Mutating a helical minibinder against a META domain protein

The binder covers a stretch of β-strands and the adjoining loops on a META domain-containing protein from Rhodobacterales. The strands present an exposed phenylalanine beside small alanine and serine side chains, and next to these lies a polar patch of threonines and glutamines flanked by arginines. The binder is a 64-residue protein with three helices. All structures here are computed, and every effect is judged from how a predicted interface is rated, with nothing measured in the lab.

Target sequence: MRLFPLVLIAALAGCVGGKGMSGYDANTVFRLIGLDSAPFTARATIQFAEDGRVTGQAPCNSYFAAQTAPYPAFNVENIGATRMACPDLAAETQFFTALQSMSRSEVLGDTLILRNDAGREMVFKAGD

Starting binder: EEEPSYEEFGENVGEFNDFMEENPEAQAIFERIEYGDYSDRERQRAINRAFDEAFRIFLRERRQ

The two are predicted to dock like this:
């Protein structure tokens, strides 16, 4: 009698691999609240998909980009956006310029902080 | 299979960006989002659906 014992090995921490490829929770939307220690009052959000897609709302436009460095590194390339003109285009330029310059990422609870070697910083809060 | 290929976006994002710049119908998918009074979460879901739709069109056209 050769019965195959069911080997239940918890060695695979379950579904851990499905959520951590980009290093972010794919369901979390982060809203920018601070840029270089100043409040950022225009609307700007970021969400990281598991496939390296980054999407969000910039002050005037919807945008997308590629995440090319996994958490806790950070690199966003090929920002594409819709072509809406609105009064907040200067803030949008600040947002995209800052985002493209960031090289490090830290998630602390509901807070996302991006930083670079030039001392720039972007602080986001998770919204629900 | 209908969701954008999870690995294909990263490899194709530059071409997808060009497609979006050149394609008025793809841009039109997003116009409703720009005018909605949505919460951040609702807006983000609409944005993601719009990108998924546009990316599927891009992939079909690239295969032609």
């Amino acid at each position: 009698m050769r019965l195959f014992p069911l080997v239940l090995i918890a060695a695979l921490a379950g579904c851990v691999g499905g959520k951590g490829m980009s290093g972010y929770d794919a369901n979390t939307v982060f809203r920018l609240i601070g840029l270089d220690s100043a409040p950022f009052t225009a609307r700007a959000t970021i969400q990281f998909a598991e496939d390296g897609r980054v999407t969000g709302q910039a002050p005037c436009n919807s945008y997308f980009a590629a995440q090319t460095a996994p958490y806790p590194a950070f690199n966003v390339e090929n920002i594409g956006a819709t072509r809406m003109a609105c009064p907040d285009l200067a803030a949008e330029t600040q947002f995209f310029t800052a985002l493209q310059s960031m090289s490090r990422s830290e998630v602390l609870g509901d807070t996302l902080i991006l930083r670079n070697d030039a001392g720039r910083e972007m602080v986001f809060k998770a919204g629900d | 299979e209908e969701e954008p290929s999870y690995e294909e976006f990263g490899e194709n994002v530059g071409e997808f960006n060009d497609f979006m710049e050149e394609n008025p119908e793809a841009q039109a998918i997003f116009e409703r989002i720009e005018y909605g009074d949505y919460s951040d979460r609702e807006r983000q879901r609409a944005i993601n659906r719009a990108f998924d739709e546009a990316f599927r069109i891009f992939l079909r056209e690239r295969r032609q």

In the starting model, binder residues F9, V13, F16, N17 and M20 run along helix 1, and all but F9 touch target F64. Helix 2 rests F30 and Y35 against target T82 and M84. Helix 3 supplies the polar contacts, with Q44 and N48 hydrogen bonding to target Q47 and T55, and D40, R41 and D52 pairing with target R31, D128 and R53. Every mutation is in the binder, and each mutant is compared with the parent, the best design up to that point.

With N17->Q/Q44->Y, predicted binding is far weaker. In the parent, N17 lies against target F64, while Q44 packs on target V29 and hydrogen bonds to T45, Q47 and T55. The mutant has no reliable docked arrangement, so its contacts cannot be read. A bulky tyrosine probably cannot reproduce the bonds of the glutamine amide, though the two mutations are not separated here.

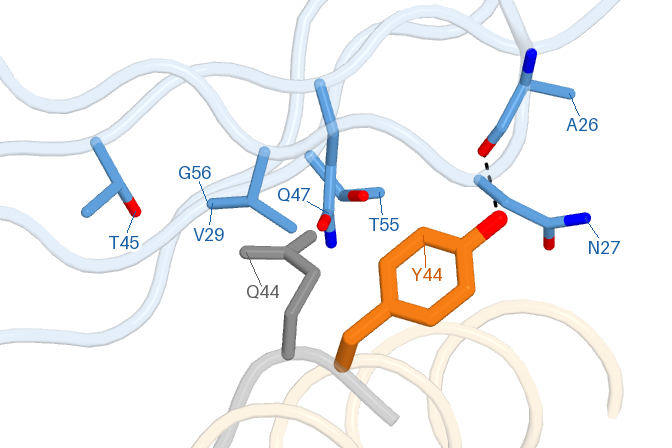
Q44->Y near target V29, T45, Q47 and T55, with the old side chain in gray, the new one in orange and target residues in blue. Dashes in these pictures mark polar contacts in a single prediction; the text counts only contacts that most of the models share.

V13->K/I33->K/Y38->E/Q44->Y ranks far worse, and again the model cannot place the binder with confidence. I33 only grazes target S62 in the parent, and loop residue Y38 has no lasting contact. V13, however, sits on target F64, A66 and N78, a largely nonpolar spot that seems ill suited to a charge. Suspicion also falls on the recurring Q44->Y.

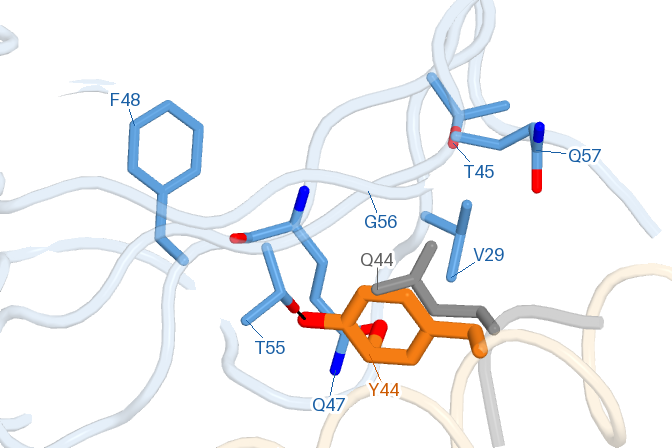
Q44->Y beside target V29, T45, Q47, T55 and Q57.

F9->E/R41->H leaves computed binding about the same. Position 9 gives up its packing on target R53 and A66. H41 trades the salt bridge to target D128 for packing and a backbone hydrogen bond with that residue, and binder F30 picks up target S62. Neither original contact appears essential in this parent, so both residues stay by default.

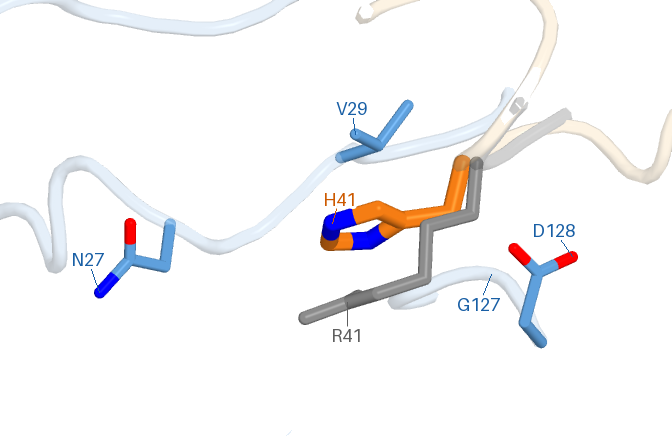
R41->H with target V29, G127 and D128.

N17->K makes the modelled interaction stronger. Where asparagine touches only target F64, lysine also lies along N78, I79 and G80 and hydrogen bonds to the I79 backbone. Its long hydrocarbon stem and terminal amine plausibly let it span the ring and the neighboring loop. Binder F9, E21 and Q27 also gain contacts, with target F64, R83 and T82 respectively. This mutant becomes the parent.

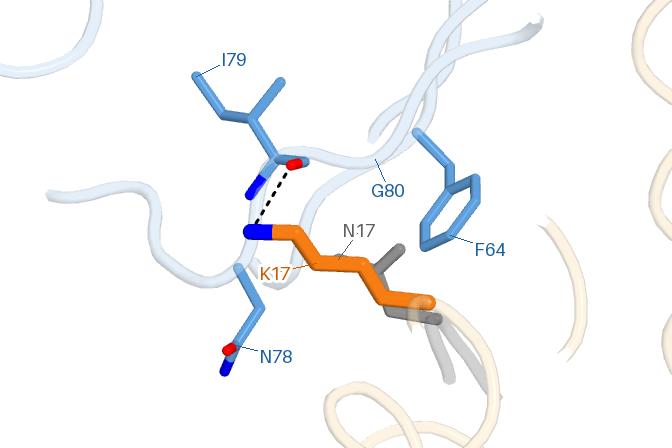
N17->K alongside target F64, N78, I79 and G80.

Predicted affinity increases with G10->F/E21->Y/E34->R/D40->Y. Positions 10 and 34 previously have no steady contact. Now F10 covers target A66 and T68, as binder V13 lets go of A66, and R34 reaches target M84 and the backbone of A85. Y21 keeps a backbone hydrogen bond to target R83 and adds packing there, while Y40 exchanges the salt bridge with target R31 for packing on R31 and T45. The larger covered surface may explain the gain, but no single mutation can claim it. All four carry forward.

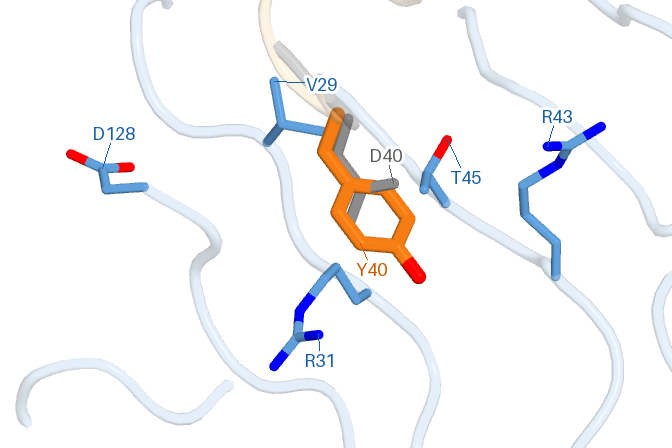
D40->Y among target V29, R31, R43 and T45.

N48->D ranks level with the parent. The aspartate keeps the hydrogen bond to target T55, loses the one to Q47 and forms a salt bridge with R53. Binder Q44 meanwhile loses its bond to the T55 backbone. The new charge pair seems only to offset what is surrendered, and N48 stays.

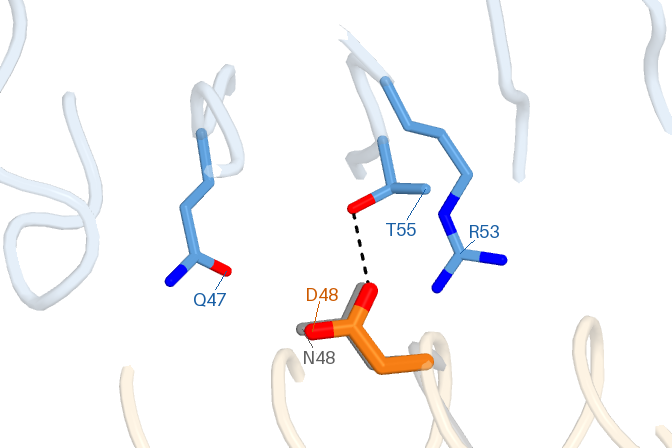
N48->D with target Q47, R53 and T55.

Computed binding holds steady with M20->I. Methionine touches target F64, and the branched isoleucine touches both F64 and T82. Helix 2 gains contacts with target M84, P59 and C60, while helix 3 loses some with target R43 and T55. Either nonpolar side chain appears to suit this spot, and the parent is unchanged.

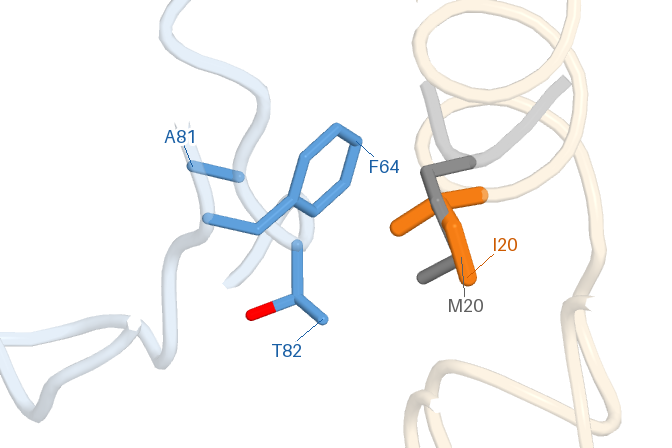
M20->I next to target F64, A81 and T82.

For F16->N/R43->Q/Q44->Y, predicted affinity decreases sharply, and no dependable complex emerges. In the parent, F16 packs on target F64, a contact that a small polar asparagine is unlikely to replace. Binder R43 lies against target Q57 and close to the like charge of target R43, and any relief from neutralizing it is hidden. Q44->Y now features in three collapses with different companions, which implicates it without isolating it.

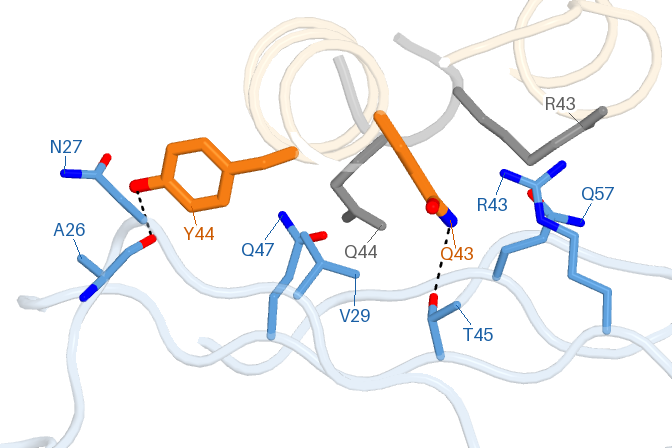
Q44->Y and R43->Q near target V29, R43, T45, Q47 and Q57.

G14->N/Y40->M makes no real difference to predicted binding. G14 brushes target N78, whereas N14 holds no contact. The flexible M40 keeps the tyrosine's partners, target R31 and T45, and spreads to target V29, F30 and G127. Touching more residues brings no net gain, which suggests that position 40 is permissive. Neither mutation is kept.

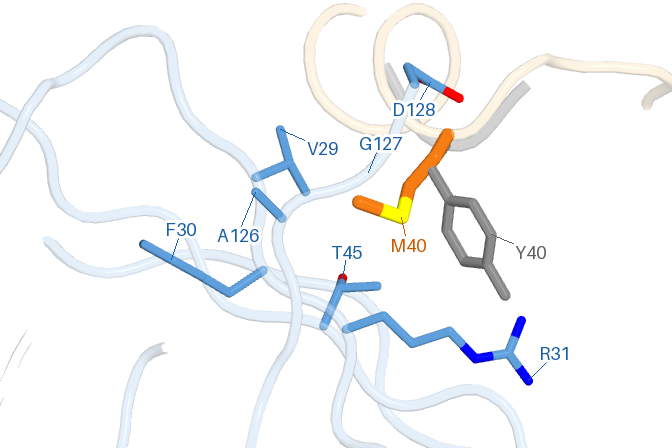
Y40->M with target V29, F30, R31, T45 and G127.

The modelled interaction gets much weaker with Y6->R/F9->Q/F30->T, leaving the binder's placement uncertain. Three aromatic rings go at once. In the parent, Y6 packs on target D51 and G52 and bonds to the Q67 backbone, F9 covers target R53 and F64 to A66, and F30 lies on target S62 and T82. An earlier parent tolerates glutamate at position 9, so the loss of Y6 or F30, or the combined loss, is the likelier cause.

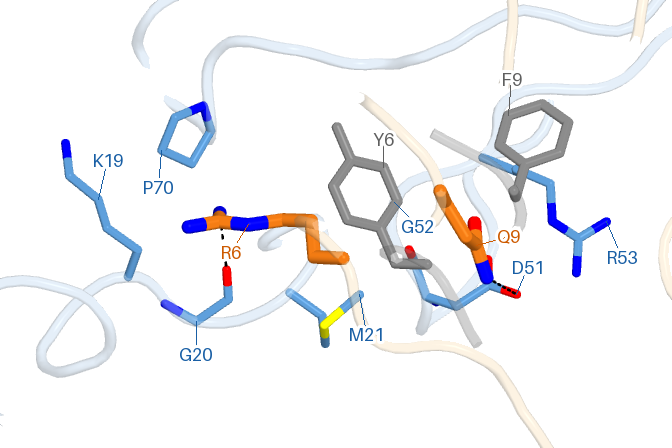
Y6->R and F9->Q with target D51, G52, R53 and P70.

M20->I/A46->L ranks better. I20 again adds target T82 to its contact with F64, but neither alanine nor leucine at position 46 steadily touches the target. Since M20->I alone is neutral in this same parent, the difference points to A46->L, by itself or in concert with I20. The contacts do not explain it, though leucine might firm up the binder's own helical packing. Both mutations join the parent.

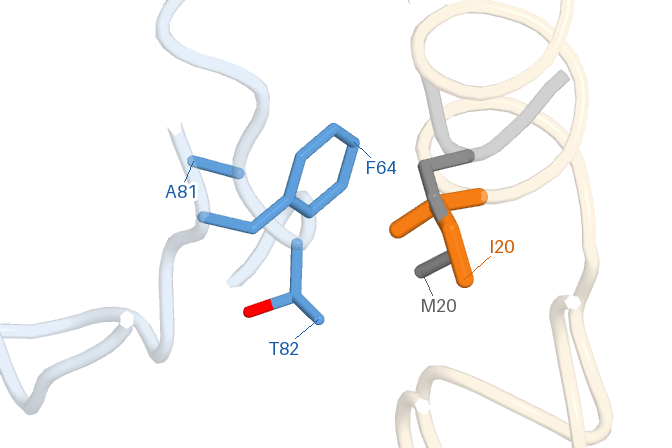
M20->I against target F64, A81 and T82.

With F10->I/K17->F, predicted affinity is essentially unchanged. I10 shifts from target A66 and T68 to F64 and A66. F17 keeps target F64 and G80 but swaps N78 and I79 for A81 and T82, and binder D18 gains a salt bridge with target R83. This suggests that reach toward the loop matters more at position 17 than positive charge does. F10 and K17 remain.

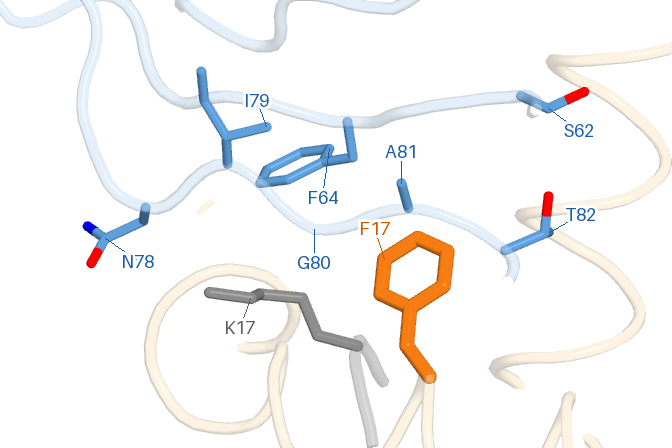
K17->F beside target F64 and residues N78 to T82.

Computed binding goes down steeply with Y40->W/F51->M. The tryptophan keeps target R31, leaves target R43 and T45, and finds V29, G127 and a backbone hydrogen bond with Q57. M51 touches the same target residues as F51, namely S62, Y63 and F64, while binder K17 slips off target I79 and G80. The large indole may shift the binder, or methionine may fill the phenylalanine's site poorly.

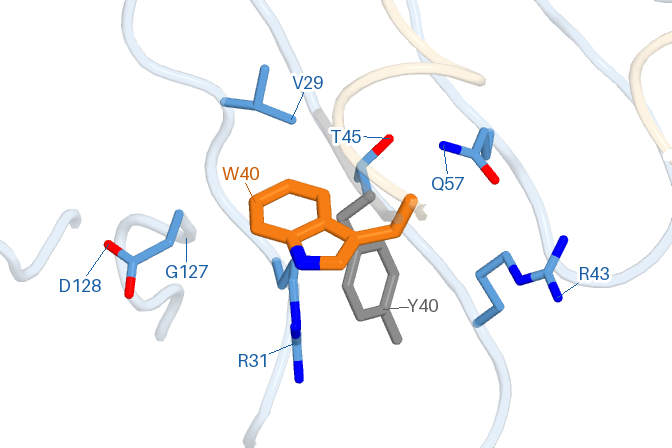
Y40->W among target V29, R31, Q57 and G127.

Y21->E/F51->M also gives far weaker predicted binding. E21 still packs on target R83 and adds a salt bridge, and M51 again keeps its three partners, so the contacts alone do not account for the drop. Glutamate at position 21 is present in earlier parents, and F51->M is common to this loss and the previous one. A flat, rigid ring probably fits against target S62 to F64 better than a flexible chain, although F51->M is not tested alone.

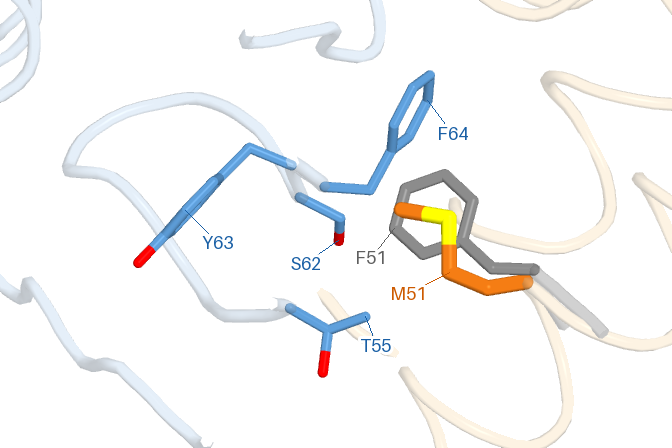
F51->M with target T55, S62, Y63 and F64.

E31->S/R34->P/R43->V ranks worse. S31 only skims target M84, on which E31 packs. P34 loses the arginine's packing on target Q57 and C60 and its hydrogen bond to the P59 backbone, and proline may also distort helix 2. V43 removes a like charge near target R43 but scarcely reaches Q57. Any electrostatic relief seems outweighed by the weakened grip of helix 2, and the parent stands.

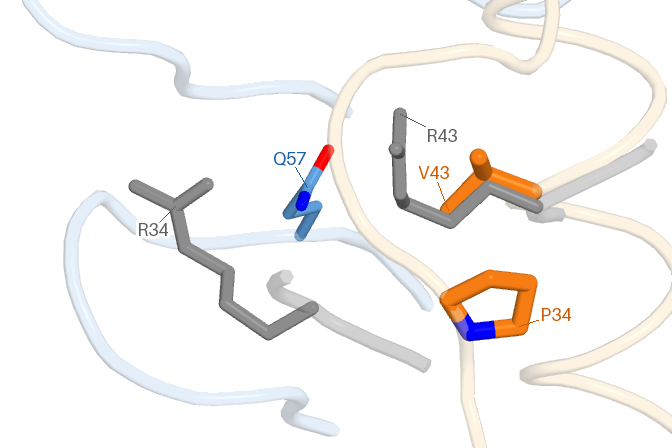
R34->P and R43->V near target Q57, with the old binder laid onto the new pose.

Computed binding goes up with Q27->N/R34->K/Y40->D. N27 preserves the packing on target T82 and R83 and the hydrogen bond to the R83 backbone. K34 keeps the arginine's contacts with target Q57, C60 and P59, without its close approach to target R43. D40, the starting residue, gives up the tyrosine's packing and restores the salt bridge with target R31. Better charge matching is a reasonable inference, though the three contributions are not separated. All three are kept.

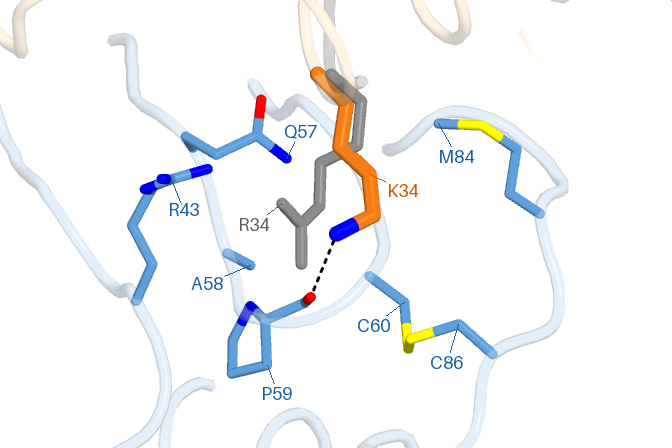
R34->K with target R43, Q57, P59, C60 and M84.

That mutant is the best design overall. It carries G10->F/N17->K/M20->I/E21->Y/Q27->N/E34->K/A46->L, has a confidently modelled interface and ranks far better than the starting binder.

Best binder: EEEPSYEEFFENVGEFKDFIYENPEANAIFERIKYGDYSDRERQRLINRAFDEAFRIFLRERRQ

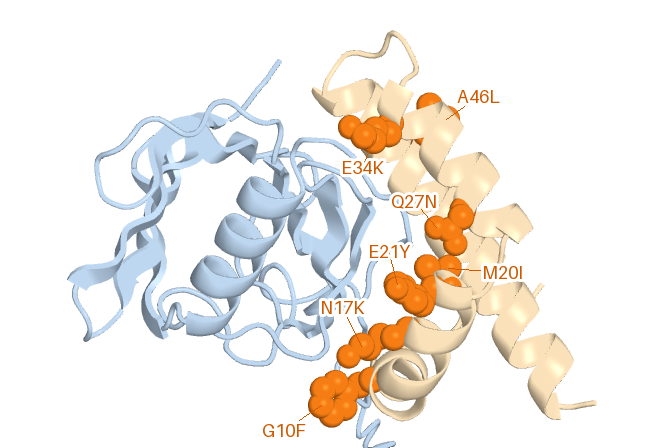
The whole final complex, with the target in pale blue, the binder in pale orange and side chains that differ from the start as orange spheres.

The predictions favor a binder that surrounds target F64 with nonpolar surface, supplied here by F9, V13, F16, I20 and F51. Position 17 does well with a side chain that reaches on to the neighboring target loop, with lysine the one gain shown by a single mutation. Binder Y6, F10, Y21 and F30 extend the packing outward, and leucine is favored at 46 despite making no contact. On the polar patch, the models favor glutamine at 44 and accept asparagine or aspartate at 48, both positions bonding to target T55. Position 40 takes several side chains, but the best-ranked design pairs aspartate there with target R31 and uses lysine at 34 to reach the target P59 backbone while staying clear of target R43.

The predictions argue most consistently against tyrosine at 44 and methionine at 51, and more tentatively against proline at 34 or replacing several interface rings with polar residues, all on evidence from combined mutations. An extra salt bridge or a wider spread of contacts does not by itself promise stronger predicted binding.